# Editing a minibinder against a cyanobacterial SCP domain

The target is an SCP domain-containing protein from Cyanobacteriota.

Target sequence: MISEFERSVFELINQERAENNLDPLRIDEQLVMAAEYHSESMANDDFFSHEGIDGSTPFERMMDQGYSYQAAGENIAAGFTTPESVVAAWMGSSGHRANILSDDFTEIGIGHQYNSNDIGQVNYFHYWTVNFGTPLS

Starting binder: MKSSFSVELRKGDKSVIIFLDENYNLKVVKTEKGKKTEIPISDLLSKKELKEYNEFIEKHGGDFDPWIDPEPPKGEALIELIKKNIKKKYLK

Folding the sequences together gives this model.
């Protein structure tokens, strides 16, 4: 059960992949849970990093949700207010684009968190996480 | 506005993570049996490819993220080449 913003990011990413002659990614609930948890944490715990507040890596968070993988990746962003703007920005970045257009991944999960009271040291209001994966078998 | 990326490739008890450090340098770290070893980019590229990589970083770096550039497919191709050589050299 992903939000409308999360669904739009998913659809836009698969649009980019189709334009580059790649198979679409499939939503995985465990990747969604990891991505949503991380976006919520960044928004509520006042930080922006691949490293979680507890020191976890993106990959440990995916494994904590029960996702076993042979490949995994993460894109994060903050401050973009729409799905269109965040996907456009990721496609304008070589590393984020490489994850979006990778044939290493078959599955995806998206997290978005909006915090209207984001008043700490990290004040972006919108936090986005995309987790990419290919299951271990 | 901020953004960042990371990727991990695994085979058995070996894994290799690619990420950006605080200064936007691309870092590659292998883990095998709990032991972490940094793999220099120079070990993953031919002499010609390393020259292209360094020119890419110099052209787009400094106080800016070099991986945000006007022609993202070029930087993407460098990252894909690095991943290919990681798989061939360290994840077999």
């Amino acid at each position: 059960m992903i939000s409308e913003f999360e669904r739009s990011v998913f659809e836009l990413i698969n649009q980019e992949r189709a334009e580059n002659n790649l198979d679409p990614l499939r939503i995985d609930e465990q990747l969604v849970m990891a991505a949503e948890y991380h976006s919520e944490s960044m928004a509520n715990d006042d930080f922006f990093s691949h490293e979680g507040i507890d020191g976890s890596t993106p990959f440990e968070r995916m494994m904590d949700q029960g996702y076993s993988y042979q490949a995994a990746g993460e894109n994060i962003a903050a401050g973009f207010t729409t799905p269109e703007s965040v996907v456009a920005a990721w496609m304008g970045s070589s590393g984020h684009r490489a994850n979006i257009l990778s044939d290493d991944f078959t599955e995806i999960g998206i997290g978005h968190q909006y915090n209207s009271n984001d008043i700490g040291q990290v004040n972006y209001f919108h936090y986005w996480t995309v987790n990419f994966g290919t299951p271990l078998s | 506005m901020k953004s960042s990326f990371s990727v991990e490739l695994r085979k058995g008890d070996k894994s290799v993570i690619i990420f950006l450090d605080e200064n936007y340098n691309l870092k590659v770290v292998k883990t095998e049996k709990g032991k972490k070893t940094e793999i220099p980019i120079s070990d993953l590229l031919s002499k010609k490819e390393l020259k292209e990589y360094n020119e890419f970083i110099e052209k787009h770096g400094g106080d800016f993220d070099p991986w945000i550039d006007p022609e993202p497919p070029k930087g993407e191709a460098l990252i894909e080449l690095i991943k290919k050589n990681i798989k061939k050299k360290y994840l077999k």

All structures and binding effects here come from computation, not experiment.

## Round 1: Ser3 to Ala, Asp69 to Asn, Pro73 to Asp

These edits give a better predicted binder, which becomes the running best. Like the residues they replace, Ala3 rests on target Ala77, Asn69 hydrogen-bonds to target Ser94, and Asp73 grazes target Arg97. The contacts neither explain the gain nor single out an edit.

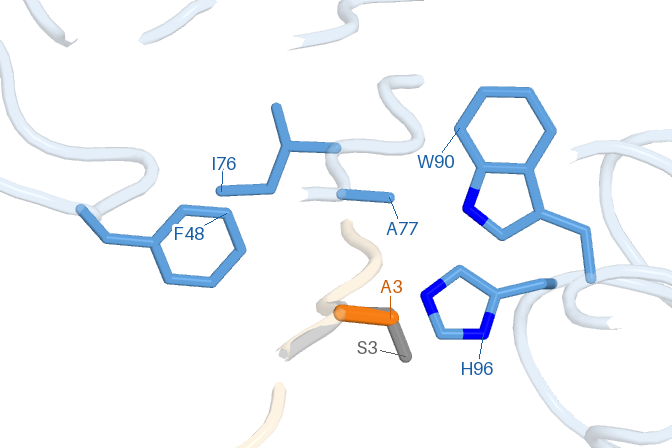
Ser3 to Ala, with the old side chain gray, the new one orange, and target residues including Ala77 and Trp90 blue. The close-ups each come from a single predicted structure, whose polar contacts are dashed; the discussion ignores those that don't recur across predictions.

## Round 2: Ala3 to Lys, Phe5 to Ile

This pair is predicted to be very harmful. In the binder's first strand, Lys3 leaves target Ala77 for Ala89, Trp90 and His96, while Ile5 stays against target Gly95 and His96. Binder Ser6 trades its backbone hydrogen bond to target Asn99 for one to His50, suggesting that the strand sits differently.

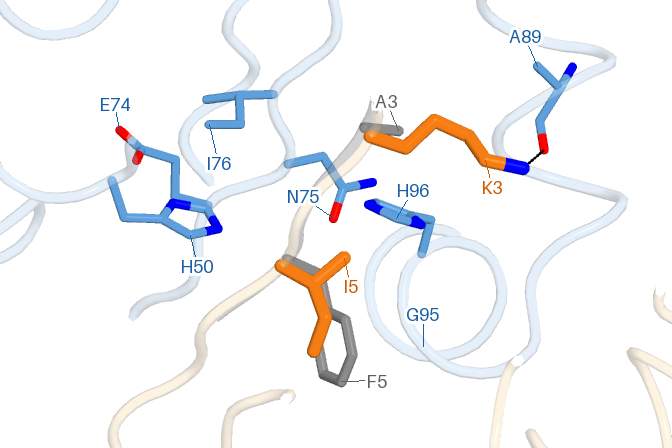
Ala3 to Lys and Phe5 to Ile, near target Ala89, Gly95 and His96.

## Round 3: Phe5 to Ser, Glu8 to Met

The result is a poorer predicted binder. Ser5 no longer covers target Gly95. Met8 still lies against target Phe59 and Tyr69 but lacks glutamate's hydrogen bond to that tyrosine. Either loss could matter.

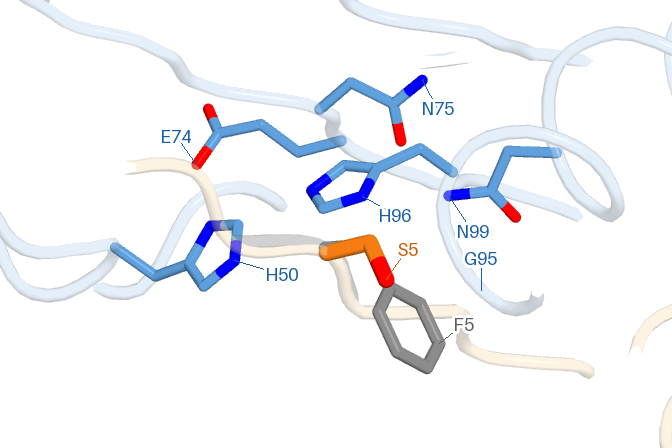
Phe5 to Ser, beside target Gly95 and His96.

## Round 4: Met1 to Ser

This edit is predicted to be harmless, but brings no gain and is not kept. Serine retains contact with target Phe80 and gives up Gly79, so a long side chain seems dispensable at the binder's tip.

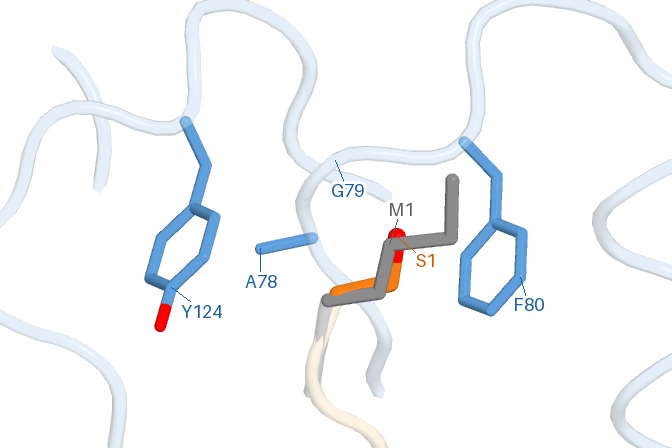
Met1 to Ser, near target Gly79 and Phe80.

## Round 5: Arg10 to Tyr

Tyrosine here makes a much poorer predicted binder. Both residues lie against target Tyr69 and Gln70 and pair with the latter's backbone, so these contacts leave the drop unexplained. Arginine's charge or flexible, hydrogen-bonding tip may matter.

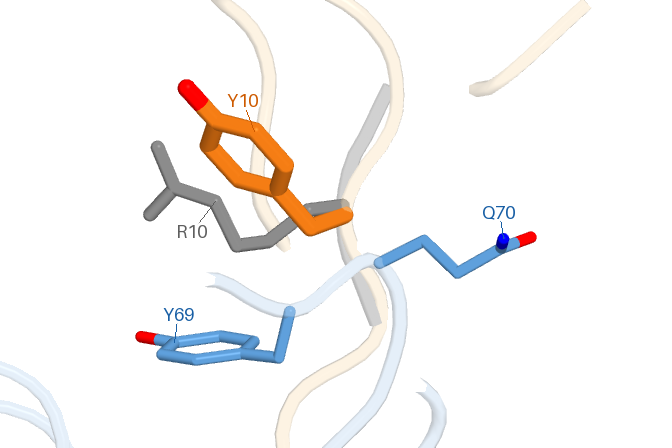
Arg10 to Tyr, beside target Tyr69 and Gln70.

## Round 6: Ser6 to Val, Val7 to Asn, Arg10 to Trp

Together these are predicted to be harmful. Val6 adds contact with target Phe59 and Glu74. Asn7 exchanges nonpolar contact with target Phe105 for a hydrogen bond to Asn99, and Trp10 stays against target Tyr69 and Gln70. Round 5 makes the loss of arginine a suspect, though nothing isolates it here.

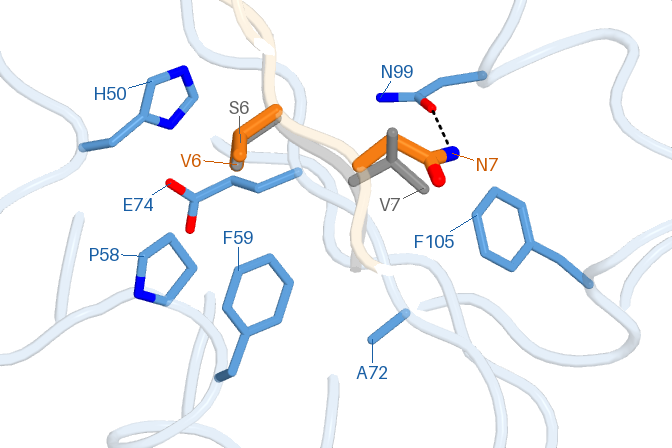
Ser6 to Val and Val7 to Asn, near target Phe59, Asn99 and Phe105.

## Round 7: Phe5 to His, Glu8 to Trp

This design is a far poorer predicted binder. His5 preserves phenylalanine's contacts, but Trp8 forfeits the hydrogen bond to target Tyr69. Binder Arg10 and Ile17 also lose their packing against target Gln70 and Phe59, respectively, perhaps because the bulky indole crowds them.

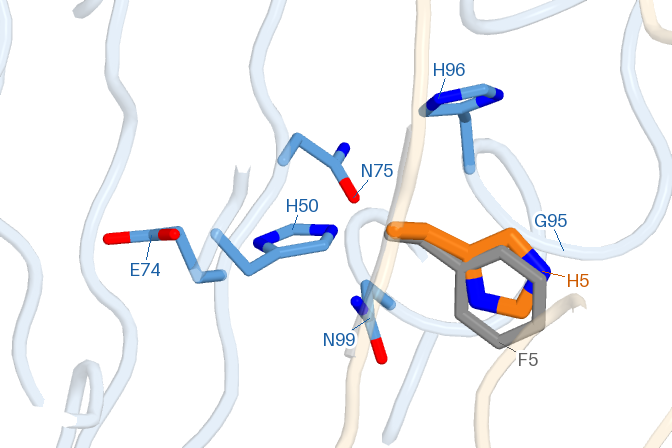
Phe5 to His, beside target His50, Gly95 and His96.

## Round 8: Phe64 to Tyr, Asn69 to Glu

These loop edits are predicted to be neutral and are left behind. Tyr64 loses touch with target Ser94, while Glu69 adds hydrogen bonds to the target backbone at Gly92 and Ser94. The effects may cancel, or this loop may contribute little.

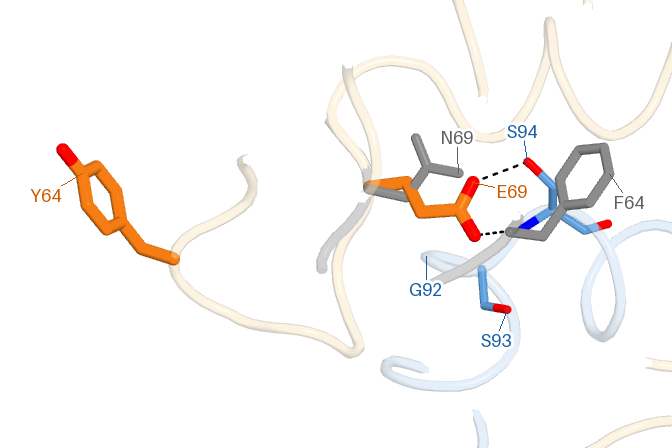
Phe64 to Tyr and Asn69 to Glu, near target Gly92, Ser93 and Ser94.

## Round 9: Ser6 to Thr

This edit is predicted to be helpful and joins the running best. Threonine keeps serine's contacts with target His50, Glu74 and Asn99 and also reaches Phe59. Its branched shape generally favors strands, so it may steady this one while remaining small and keeping a hydroxyl.

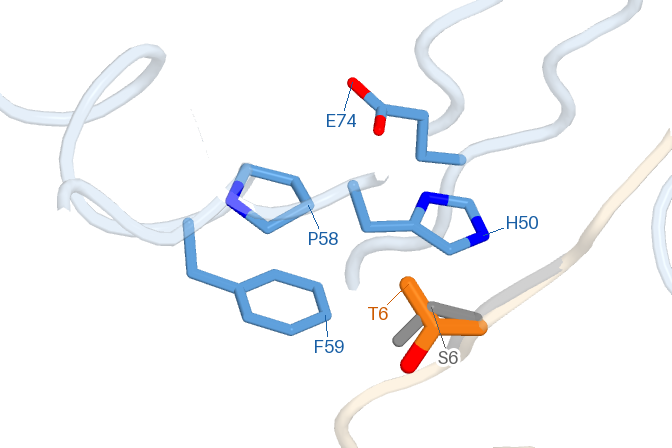
Ser6 to Thr, beside target His50, Phe59 and Glu74.

## Round 10: Ala3 to Trp, Thr6 to Leu

The larger side chains yield a poorer predicted binder. Trp3 extends beyond target Ala77 to Phe80, Ala89 and His96, and Leu6 adds target Pro58. Touching more of the target does not guarantee a better fit, and either residue may be too bulky here.

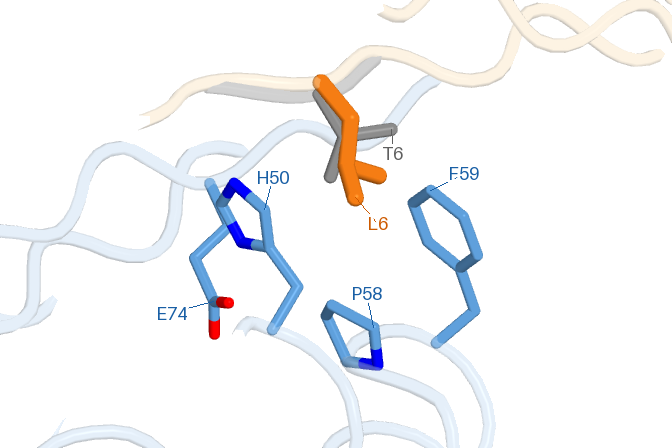
Thr6 to Leu, near target His50, Pro58 and Phe59.

## Round 11: Glu76 to Ala

Trimming this side chain is predicted to be harmless, and the running best stands. In the binder's second helix, Ala76 still touches target Arg97 and Ala98 but loses the Arg97 salt bridge and the Leu101 contact. The bridge may be worth little, as is common where water competes for the charges.

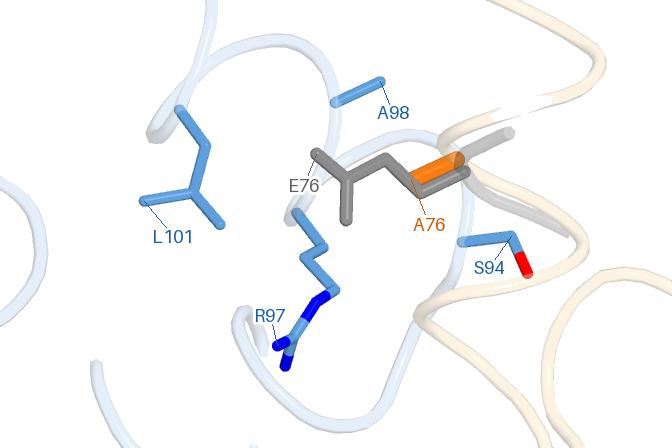
Glu76 to Ala, beside target Arg97, Ala98 and Leu101.

## Round 12: Ala3 to Ser, Ile17 to Glu, Ile68 to Ala

Predicted binding is about unchanged, and none of these edits is kept. Ser3 and Glu17 maintain contact with target Ala77 and Phe59, respectively. Ala68 only brushes target Gly92 and Ser93, where isoleucine sat against Ser93. These positions appear tolerant, unless opposing effects cancel.

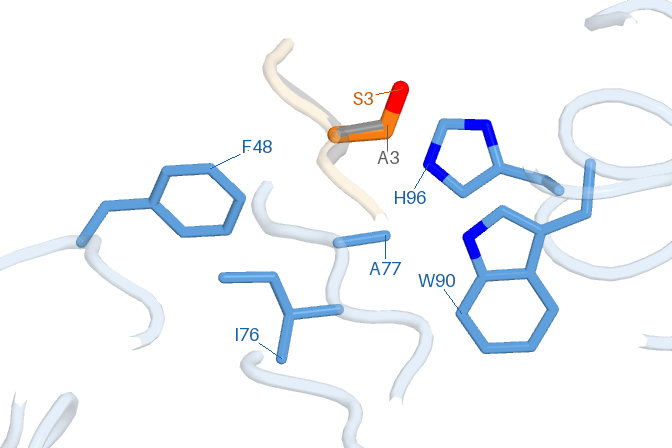
Ala3 to Ser, near target Ile76, Ala77 and Trp90.

## Round 13: Ile17 to Met, Glu58 to Lys

The pair makes a better predicted binder, and both edits carry forward. On the binder's second strand, Met17 meets target Phe59 as isoleucine does. Position 58, in its first helix, has no lasting target contact before or after. Flexible methionine may fit the ring better, or lysine may complement the target's net negative charge from afar, but this round cannot separate the two.

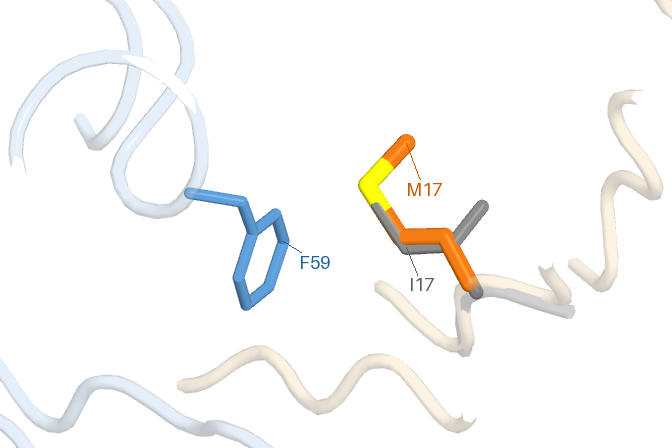
Ile17 to Met, beside target Phe59.

## Round 14: Thr6 to His, Val7 to Leu

These edits are predicted to be strongly harmful. His6 loses target Phe59, and Leu7 leaves target Phe105, merely skimming other residues. A new contact between binder Leu9 and target Asp104 does not compensate. This stretch of strand probably fits best with compact, beta-branched residues.

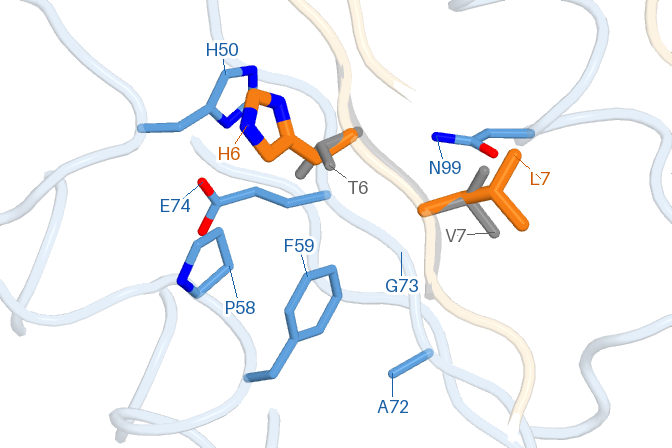
Thr6 to His and Val7 to Leu, near target His50, Phe59 and Gly73.

## Round 15: Arg10 to Val

Valine gives a poorer predicted binder. It preserves packing against target Tyr69 and Gln70, along with the backbone pairing, but loses the hydrogen bond to Tyr69. Together with the aromatic replacements, this suggests that packing alone cannot substitute for arginine's long, charged side chain.

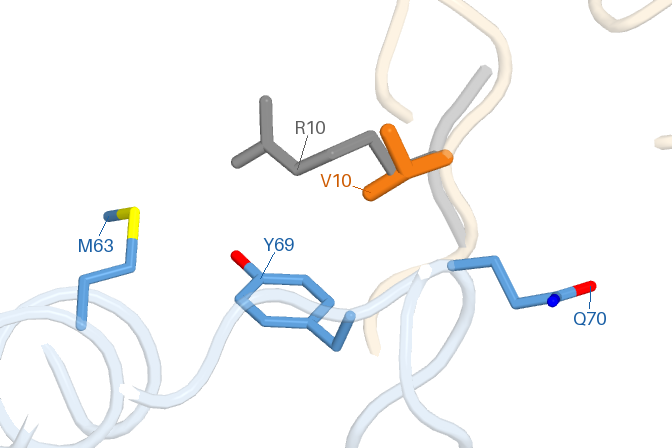
Arg10 to Val, beside target Met63, Tyr69 and Gln70.

## Round 16: Thr6 to Ser, Asp73 to Pro

Restoring these starting residues is predicted to be very harmful. Ser6 touches target Phe59 this time, and Pro73 grazes target Arg97 as aspartate does, so their contacts do not explain the drop. Round 9 supports a cost for losing threonine. Proline may also disturb the helix, since binder Pro72 loses contact with target Ser93.

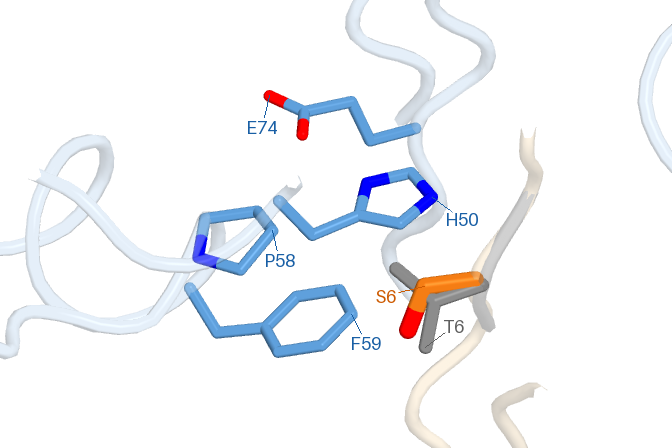
Thr6 to Ser, near target His50, Phe59 and Glu74.

## The overall best design

The design from round 13 is the overall best and a far better predicted binder than the start, with a confidently modelled interface. It carries Ser3 to Ala, Ser6 to Thr, Ile17 to Met, Glu58 to Lys, Asp69 to Asn and Pro73 to Asp.

Final binder: MKASFTVELRKGDKSVMIFLDENYNLKVVKTEKGKKTEIPISDLLSKKELKEYNEFIKKHGGDFDPWINPEPDKGEALIELIKKNIKKKYLK

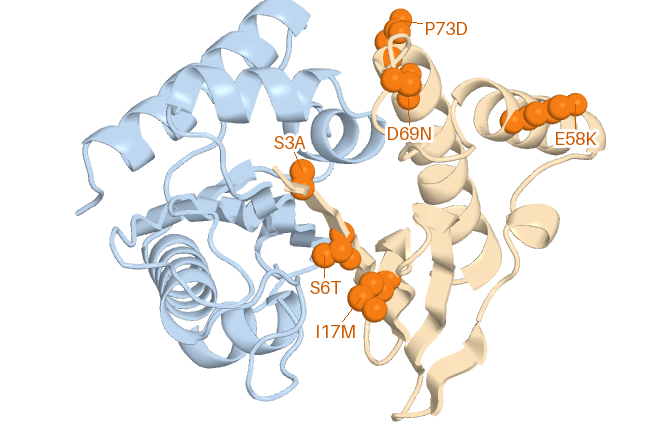
The final complex, with the target pale blue, the binder pale orange and the changed side chains as orange spheres.

## What this target wants

The predictions favor a binder strand whose positions 2, 4, 6, 8 and 10 pair with the backbone of target Ala78, Ile76, Glu74, Ala72 and Gln70. The clearest side-chain preferences, each tested alone, are threonine over serine at 6, beside target His50 and Phe59, and arginine at 10, beside target Tyr69.

Combined edits point less firmly to a small residue at binder position 3, Phe5 over target Gly95 and His96, Val7 against target Phe105, and Glu8 hydrogen-bonded to target Tyr69. Binder Met17, against target Phe59, is favored together with binder Lys58. The binder's second helix adds Ile79 against target Ala98 and salt bridges from Lys83 and Lys87 to target Asp104, though no edit tests these.

Binder positions 1 and 76 and the loop at 64, 68 and 69 appear forgiving. The predictions disfavor replacing Arg10, and they disfavor combinations that enlarge positions 3, 6 or 7 beyond a compact side chain or that give up Phe5 and Glu8, even when new contacts appear.